# Nanobody swaps against an RNase H type-1 domain-containing protein

Target, an RNase H type-1 domain-containing protein from the Terrabacteria group: MTAGSRSPASNQRQLLDANITLVFDGGSLGNPGKGYGSFIVQGLIETPQPVRLEFSGRRTNNEAEYMTLIEGLRQIAARAEADGHRLNAIMIRVYSDSKLVVEQVSGRWKVKSEGLRPLHAETRLLLSRFGSWELSWHPRAESVRRLGH

Starting nanobody, numbered sequentially: EVQLVESGGGLVQPGGSLRLSCAASGRTFGISVGGWYRQAPGKGRELVAGILVDDGSTGYADSVKGRFTISRDNAKNTLYLQMNSLRPEDTAVYYCAFHRMTLVNGIFDFHSYWGQGTLVTVSS

Predicted complex (target, then binder):
């Protein structure tokens, strides 16, 4: 008479197969200076071309990297929800040529800069909305190739 | 501009509780994250808890998990930090912070706003 739980594996497999890839790069003209960034999204949610961003005020390179990542994650979440997807069913893979951002967000490096602490906190909170996430470093040549530079 | 008014600090014995409040006023459109930070004497300011405005997702420093709770009321402009099971190591000046992100004429503006701080002292 003891029936096991329903077949959770079929539902889990469907949820685990939903993937999004985010590639981003940010920088400034001077450090600090005019901040800019770009990102591209592929998979369940796609951007047809890289999205280009400009930031007000004077930004360090690392601030622009974080701000670009934040905006990319915000756009992915908004678009996925508008399309009826549940974020907790999505795996997101993020690629960056910034070792600092990859290591700080992954928890391997401490964030000592006062200006980066709020950006790091927001990034971690945004990522936590997804079912799983991973940041990976890649060489700058890959950022150039994938963002169409 | 965004103005932050913190309250609820004070002197409390170990094991006690306090509730901090942070009211934001002014140009609050575009606030994306609220957070509580603390700074103990001789140390840098550290994140204690954060909350996303959009969906209420929260995160906590390991040192406070299970003891502190961040929340936001329905008005979206007031942050709370419920601090239970307080320890002497929690003694610090507590700051609220809000991040505001807006898009104006195709340019993104990121600002962080900080309160003046409220002192929490945990001592017998």
């Amino acid at each position: 008479m003891t029936a096991g739980s329903r077949s959770p594996a079929s539902n889990q497999r469907q949820l685990l197969d939903a993937n999004i890839t985010l590639v981003f790069d940010g920088g400034s003209l001077g450090n600090p200076g005019k901040g800019y960034g770009s990102f591209i999204v592929q998979g369940l949610i796609e951007t047809p071309q890289p999205v280009r961003l400009e930031f007000s005020g004077r930004r360090t390179n690392n601030e622009a990297e974080y701000m670009t990542l934040i905006e990319g994650l915000r756009q992915i979440a908004a678009r996925a929800e508008a399309d009826g997807h549940r974020l907790n069913a999505i795996m997101i893979r993020v690629y960056s040529d910034s070792k600092l951002v990859v290591e700080q967000v992954s928890g391997r490096w401490k964030v000592k800069s006062e200006g980066l602490r709020p950006l790091h906190a927001e990034t971690r909170l945004l990522l936590s909305r997804f079912g799983s996430w991973e940041l990976s470093w890649h060489p700058r040549a890959e950022s150039v190739r994938r963002l169409g530079h | 501009e965004v103005q932050l008014v913190e309250s609820g600090g004070g002197l409390v014995q170990p094991g006690g509780s306090l509730r901090l409040s942070c009211a934001a006023s002014g140009r609050t459109f575009g606030i994306s994250v609220g957070g509580w930070y603390r700074q103990a004497p001789g140390k840098g300011r550290e994140l204690v808890a954060g909350i996303l405005v959009d969906d209420g997702s929260t995160g906590y420093a390991d040192s406070v998990k299970g003891r502190f709770t961040i929340s936001r009321d329905n008005a979206k402009n007031t942050l709370y930090l419920q601090m239970n099971s307080l320890r002497p190591e929690d003694t610090a000046v507590y700051y609220c912070a809000f991040h505001r992100m807006t898009l104006v004429n195709g340019i993104f503006d990121f600002h962080s706003y900080w309160g003046q701080g409220t002192l929490v002292t945990v001592s017998s």

Binding was never measured; every structure and outcome here was computed.

## p.Phe108Ile and p.Phe110Tyr

In the binder's CDR3, Phe108 lay against target Leu53, Phe55 and Glu71 and paired its backbone with Glu54 and Ser56. Binder Phe110 touched target Met67 and Leu119. Modelling both swaps suggested better binding, and this mutant became the baseline.

Ile108 and Tyr110 kept those contacts, while binder Met101 reached target Ile70 and formed a backbone hydrogen bond to Arg74. The loop may have settled better, though neither swap could be credited alone.

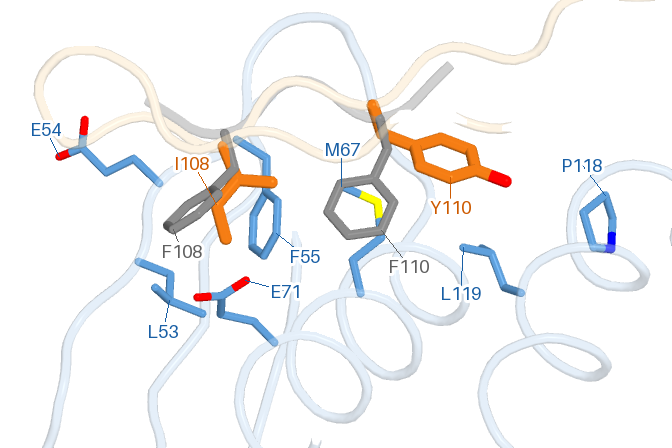
p.Phe108Ile and p.Phe110Tyr, with old side chains gray, new ones orange and target residues, including Phe55, Met67 and Leu119, blue. The close-ups each come from a single predicted structure, whose polar contacts are dashed; the text counts only contacts that most of the models share.

## p.Leu52Met and p.His99Phe

Leu52 in CDR2 rested on target Leu125, Leu126 and Arg129, and His99 in CDR3 on target Pro118. Carrying both swaps, the binder formed a weaker predicted interaction than the baseline, which stayed in place.

Met52 lost Arg129, although binder Asp54 gained a salt bridge to it. Phe99 still touched only Pro118. Either the flexible methionine or the larger ring may have fitted less well.

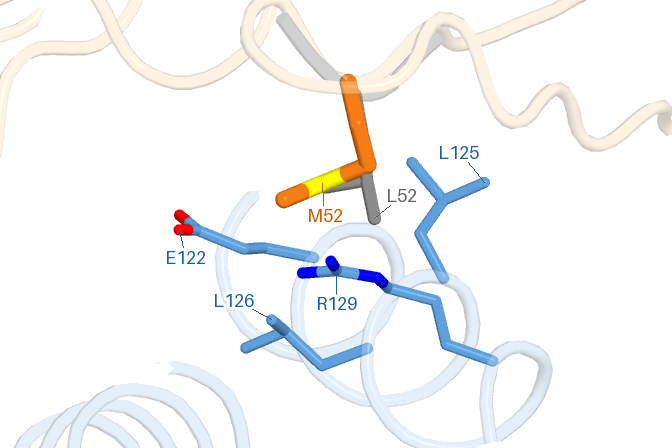
p.Leu52Met beside target Leu125, Leu126 and Arg129.

## p.Asp55Asn and p.Ile108Glu

Asp55 in CDR2 formed a salt bridge with target Arg129, and binder Ile108 touched target Leu53, Phe55 and Glu71. With both swaps applied, predicted binding fell sharply, and they were discarded.

The model could not place this mutant reliably, so its contacts were unknown. Removing the charge opposite Arg129 and adding an acid near Glu71 were both plausible causes.

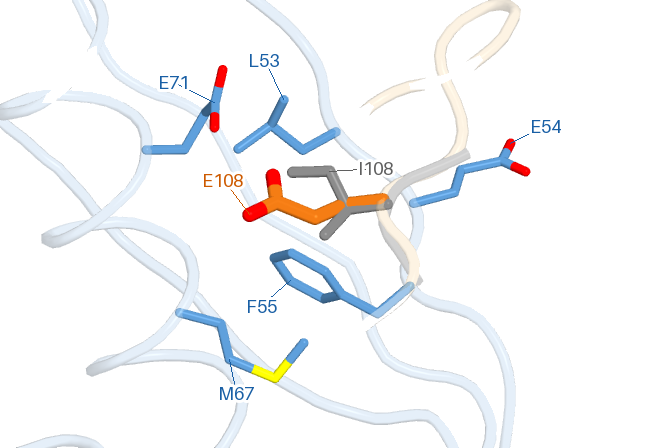
p.Ile108Glu with target Leu53, Phe55 and Glu71.

## p.Ile108Arg

Binder Ile108 sat between the target's strand, at Leu53 and Phe55, and its helix at Glu71. Introduced into the baseline, arginine produced a predicted loss in binding and was not kept.

Arg108 gained a salt bridge to Glu71, but binder Met101 lost its contacts with target Ile70, Glu71 and Arg74. The new charge pair apparently did not make up for disturbing a neighbour.

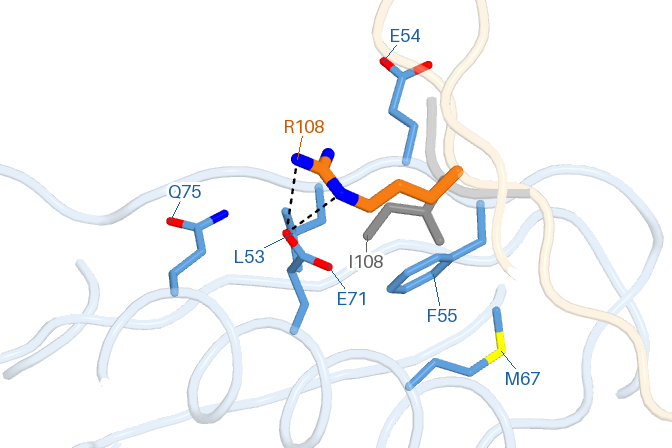
p.Ile108Arg near target Leu53, Phe55 and Glu71.

## p.Met101Arg

Met101 in CDR3 touched target Met67, Ile70 and Glu71, with a backbone hydrogen bond to Arg74. The mutant was predicted to bind about as well as the baseline, which was retained.

Arg101 formed a salt bridge with Glu71 but approached the positive Arg74 and gave up Met67 and Ile70. Other salt bridges appeared, and binder Ser32 lost its hydrogen bond to target Glu122. Gains and costs probably cancelled.

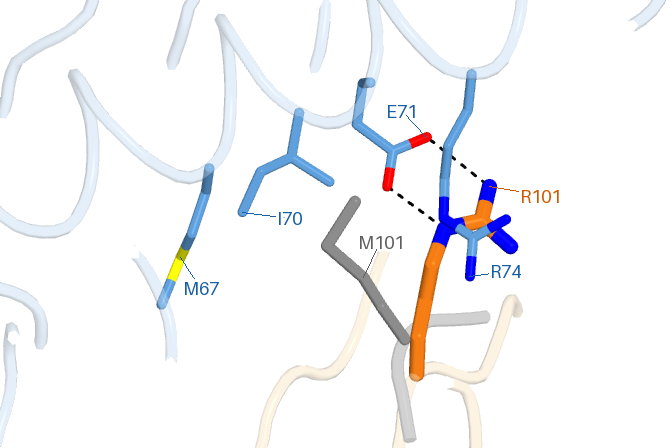
p.Met101Arg facing target Met67, Ile70, Glu71 and Arg74.

## p.Ile108Leu and p.Tyr110Ile

Binder Ile108 contacted target Leu53, Phe55 and Glu71, while binder Tyr110 covered target Met67 and Leu119. Modelling suggested much poorer binding, and both swaps were dropped.

Leu108 traded Leu53 for Met67, and Ile110 no longer reached Leu119. Losing the aromatic ring may have left this hydrophobic patch underfilled, although the two effects were not separated.

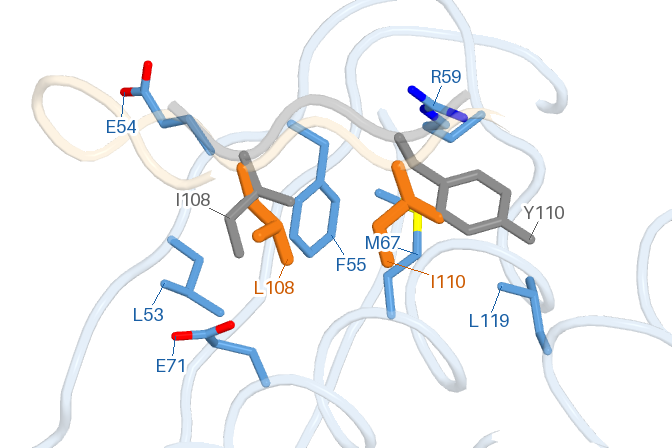
p.Ile108Leu and p.Tyr110Ile among target Leu53, Phe55, Met67 and Leu119.

## p.Ile108Met and p.Asp109Thr

In CDR3, Ile108 paired with the target backbone at Glu54 and Ser56, and its neighbour Asp109 hydrogen-bonded to target Ser56. With these swaps, the modelled interaction roughly matched the baseline's, and neither was adopted.

Met108 preserved the pairing and Thr109 the hydrogen bond, suggesting that position 109 could work without a negative charge.

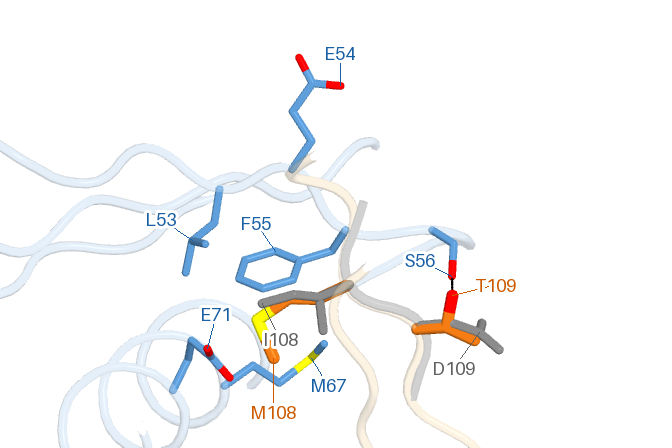
p.Ile108Met and p.Asp109Thr along target Leu53, Glu54, Phe55 and Ser56.

## p.Leu52Tyr

Binder Leu52 nestled against Leu125, Leu126 and Arg129 on a target helix. When tyrosine replaced it, computed binding dropped steeply, so leucine stayed.

Tyr52 retained Leu126 and Arg129 but lost Leu125. Its long, rigid ring probably could not follow the helix surface as leucine did.

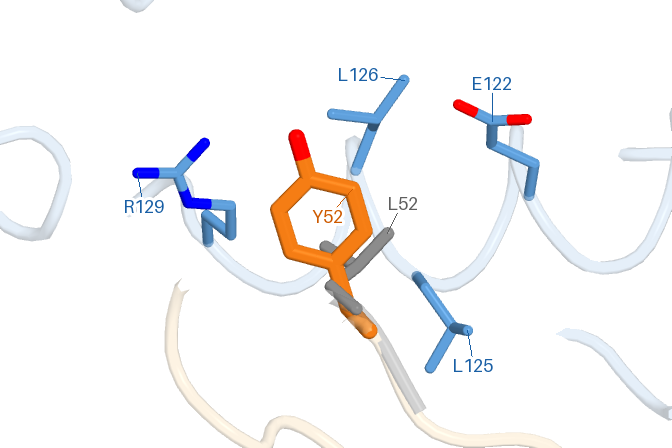
p.Leu52Tyr against target Leu125, Leu126 and Arg129.

## p.Ile51Met and p.Tyr110Leu

Ile51 in CDR2 only grazed target Leu125. Binder Tyr110 touched target Met67 and Leu119 and made a backbone hydrogen bond to Arg59. Together the swaps produced a large predicted loss in binding and were set aside.

Met51 remained peripheral, while Leu110 kept the hydrophobic contacts but lost the hydrogen bond. This again hinted that position 110 favored a ring, though an effect of Met51 could not be excluded.

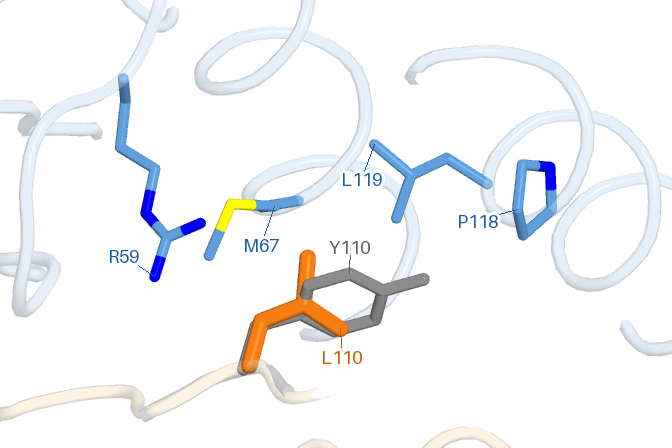
p.Tyr110Leu near target Arg59, Met67 and Leu119.

## p.Gly59Met and p.Ile108Val

Gly59 in CDR2 hardly reached target Leu125, and binder Ile108 leaned on target Leu53, Phe55 and Glu71. The mutant was predicted to be about as good a binder as the baseline and was not carried forward.

Met59 spread over target Ala121, Arg124 and Leu125, while the shorter Val108 lost Glu71 but kept its backbone pairing. The changes may have offset each other, or both mattered little.

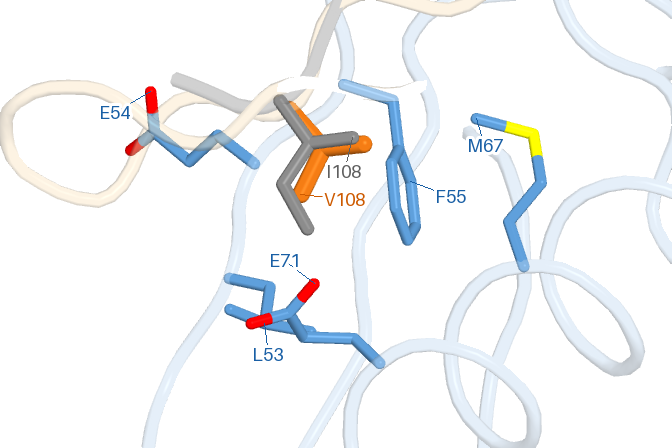
p.Ile108Val beside target Leu53, Phe55 and Glu71.

## p.His99Tyr

Binder His99 rested against Pro118 in a target helix. Modelling the swap suggested far poorer binding, and it was rejected.

Tyr99 still touched Pro118, so the contacts did not explain the loss. Together with the earlier phenylalanine mutant, the result hinted at limited room for larger rings.

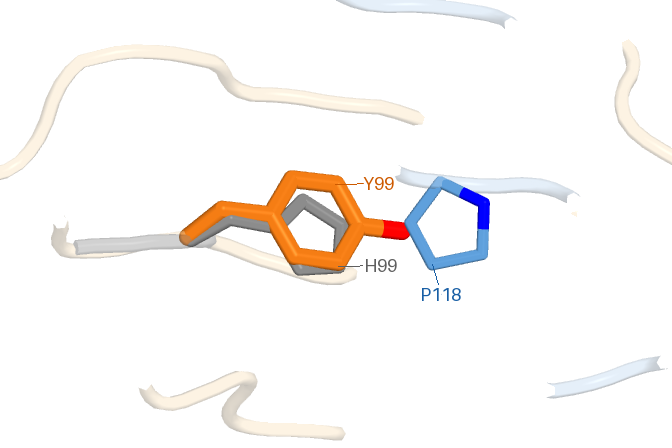
p.His99Tyr next to target Pro118.

## p.Met101Gly and p.Ile108Leu

Binder Met101 lay along target Met67, Ile70 and Glu71, and binder Ile108 met target Leu53, Phe55 and Glu71. Carrying both swaps, the binder had a weaker computed interaction, leaving the baseline unchanged.

Gly101 kept only the backbone hydrogen bond to target Arg74, and Leu108 left Leu53 and Glu71 for Met67. Reduced packing or a more flexible loop could have been responsible.

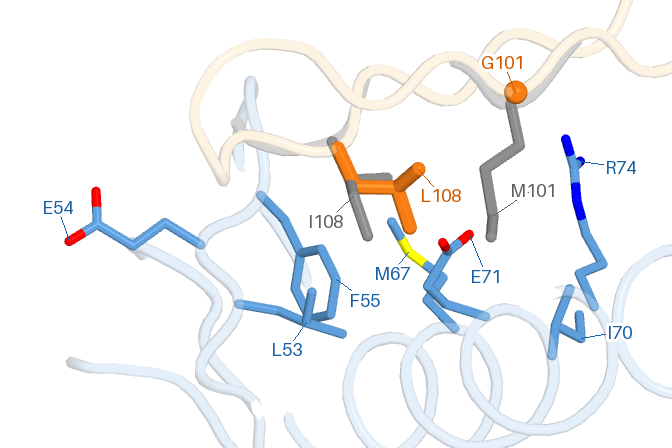
p.Met101Gly and p.Ile108Leu with target Phe55, Met67, Ile70, Glu71 and Arg74.

## p.Ser57Thr

Ser57 in CDR2 lightly brushed target Leu125, Ser128 and Arg129. With threonine in its place, predicted binding rose, and this mutant became the baseline.

Thr57 settled against Arg129, and binder framework residue Leu47 regained contact with target Ala121. The added methyl group probably closed a small gap while leaving the hydroxyl available.

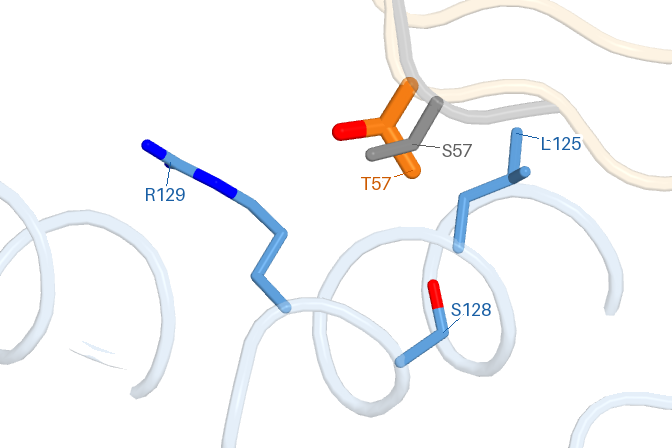
p.Ser57Thr facing target Leu125, Ser128 and Arg129.

## p.His99Leu and p.Met101Arg

Binder His99 touched only target Pro118, while binder Met101 contacted target Met67, Ile70, Glu71 and Arg74. Introduced into the baseline, the swaps produced a predicted gain in binding, and both were kept.

Leu99 reached target Leu119 and Glu122 as well as Pro118. Arg101 again formed a salt bridge with Glu71 near Arg74, and binder framework residue Tyr37 engaged target Arg117. Because p.Met101Arg alone had been neutral on the earlier baseline, the nonpolar leucine's fit was the likelier cause, though the swaps may have cooperated.

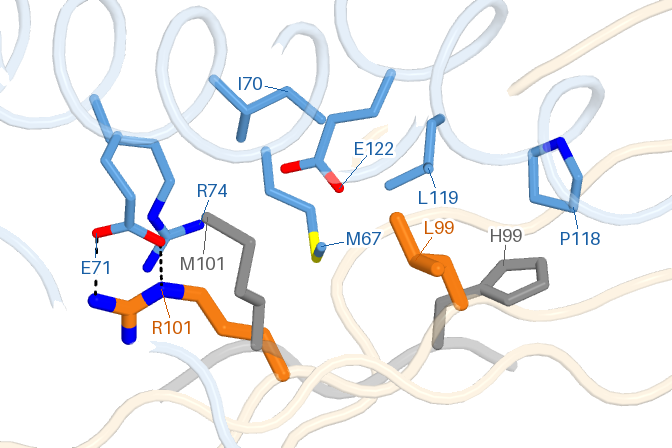
p.His99Leu and p.Met101Arg among target Glu71, Arg74, Pro118, Leu119 and Glu122.

## p.Ile108Asn

Binder Ile108 still touched target Leu53, Phe55 and Glu71. In the prediction, the mutant bound about as well as the baseline, and isoleucine remained.

Asn108 lost Leu53 but kept the strand pairing and added a hydrogen bond to the backbone of target Glu54, which may have compensated.

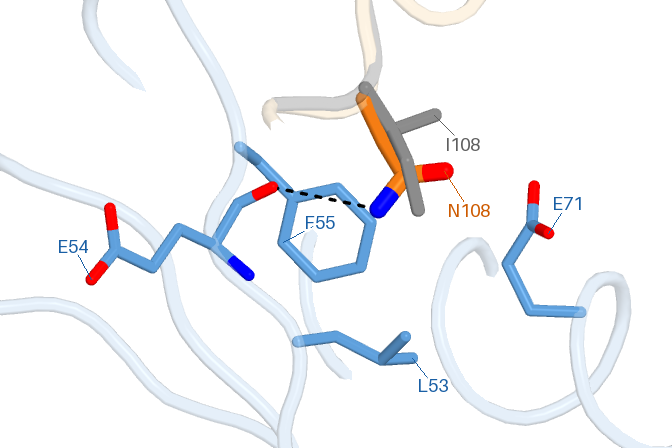
p.Ile108Asn beside target Leu53, Glu54, Phe55 and Glu71.

## The final design and what the target favored

The best design carried p.Ser57Thr, p.His99Leu, p.Met101Arg, p.Phe108Ile and p.Phe110Tyr. Its interface was confidently modelled, and its predicted binding far exceeded that of the starting nanobody.

Final sequence: EVQLVESGGGLVQPGGSLRLSCAASGRTFGISVGGWYRQAPGKGRELVAGILVDDGTTGYADSVKGRFTISRDNAKNTLYLQMNSLRPEDTAVYYCAFLRRTLVNGIIDYHSYWGQGTLVTVSS

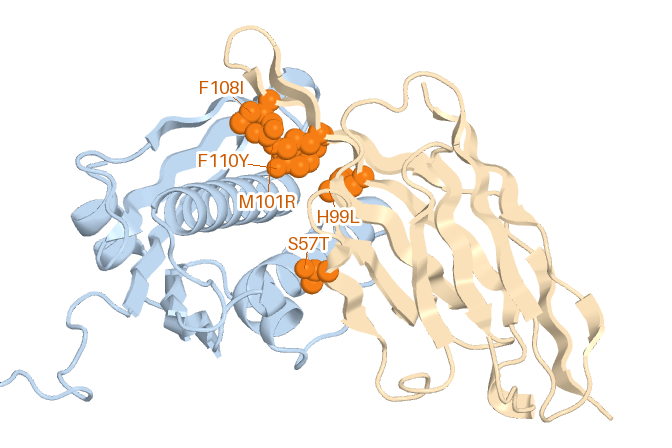
The final complex, with the target pale blue, the binder pale orange and the changed side chains as orange spheres.

The predictions favored a CDR3 whose backbone at position 108 paired with target Glu54 and Ser56. Isoleucine or asparagine served there, as did methionine or valine in double mutants. Arginine was unfavorable, as was every double mutant with leucine or glutamate at that position. Nearby, the favored binder had an aromatic residue at 110 over target Met67 and Leu119, a hydrogen-bonding residue at 109, leucine at 99 against target Pro118, and a long side chain at 101 beside target Glu71.

In CDR2, the predictions favored leucine at 52 on target Leu125 and Leu126, with binder Asp55 and Thr57 meeting target Arg129. They argued most clearly against tyrosine at binder positions 52 and 99. On the weaker evidence of double mutants, they also discouraged aliphatic residues at 110, glycine at 101 and removing the charge at 55.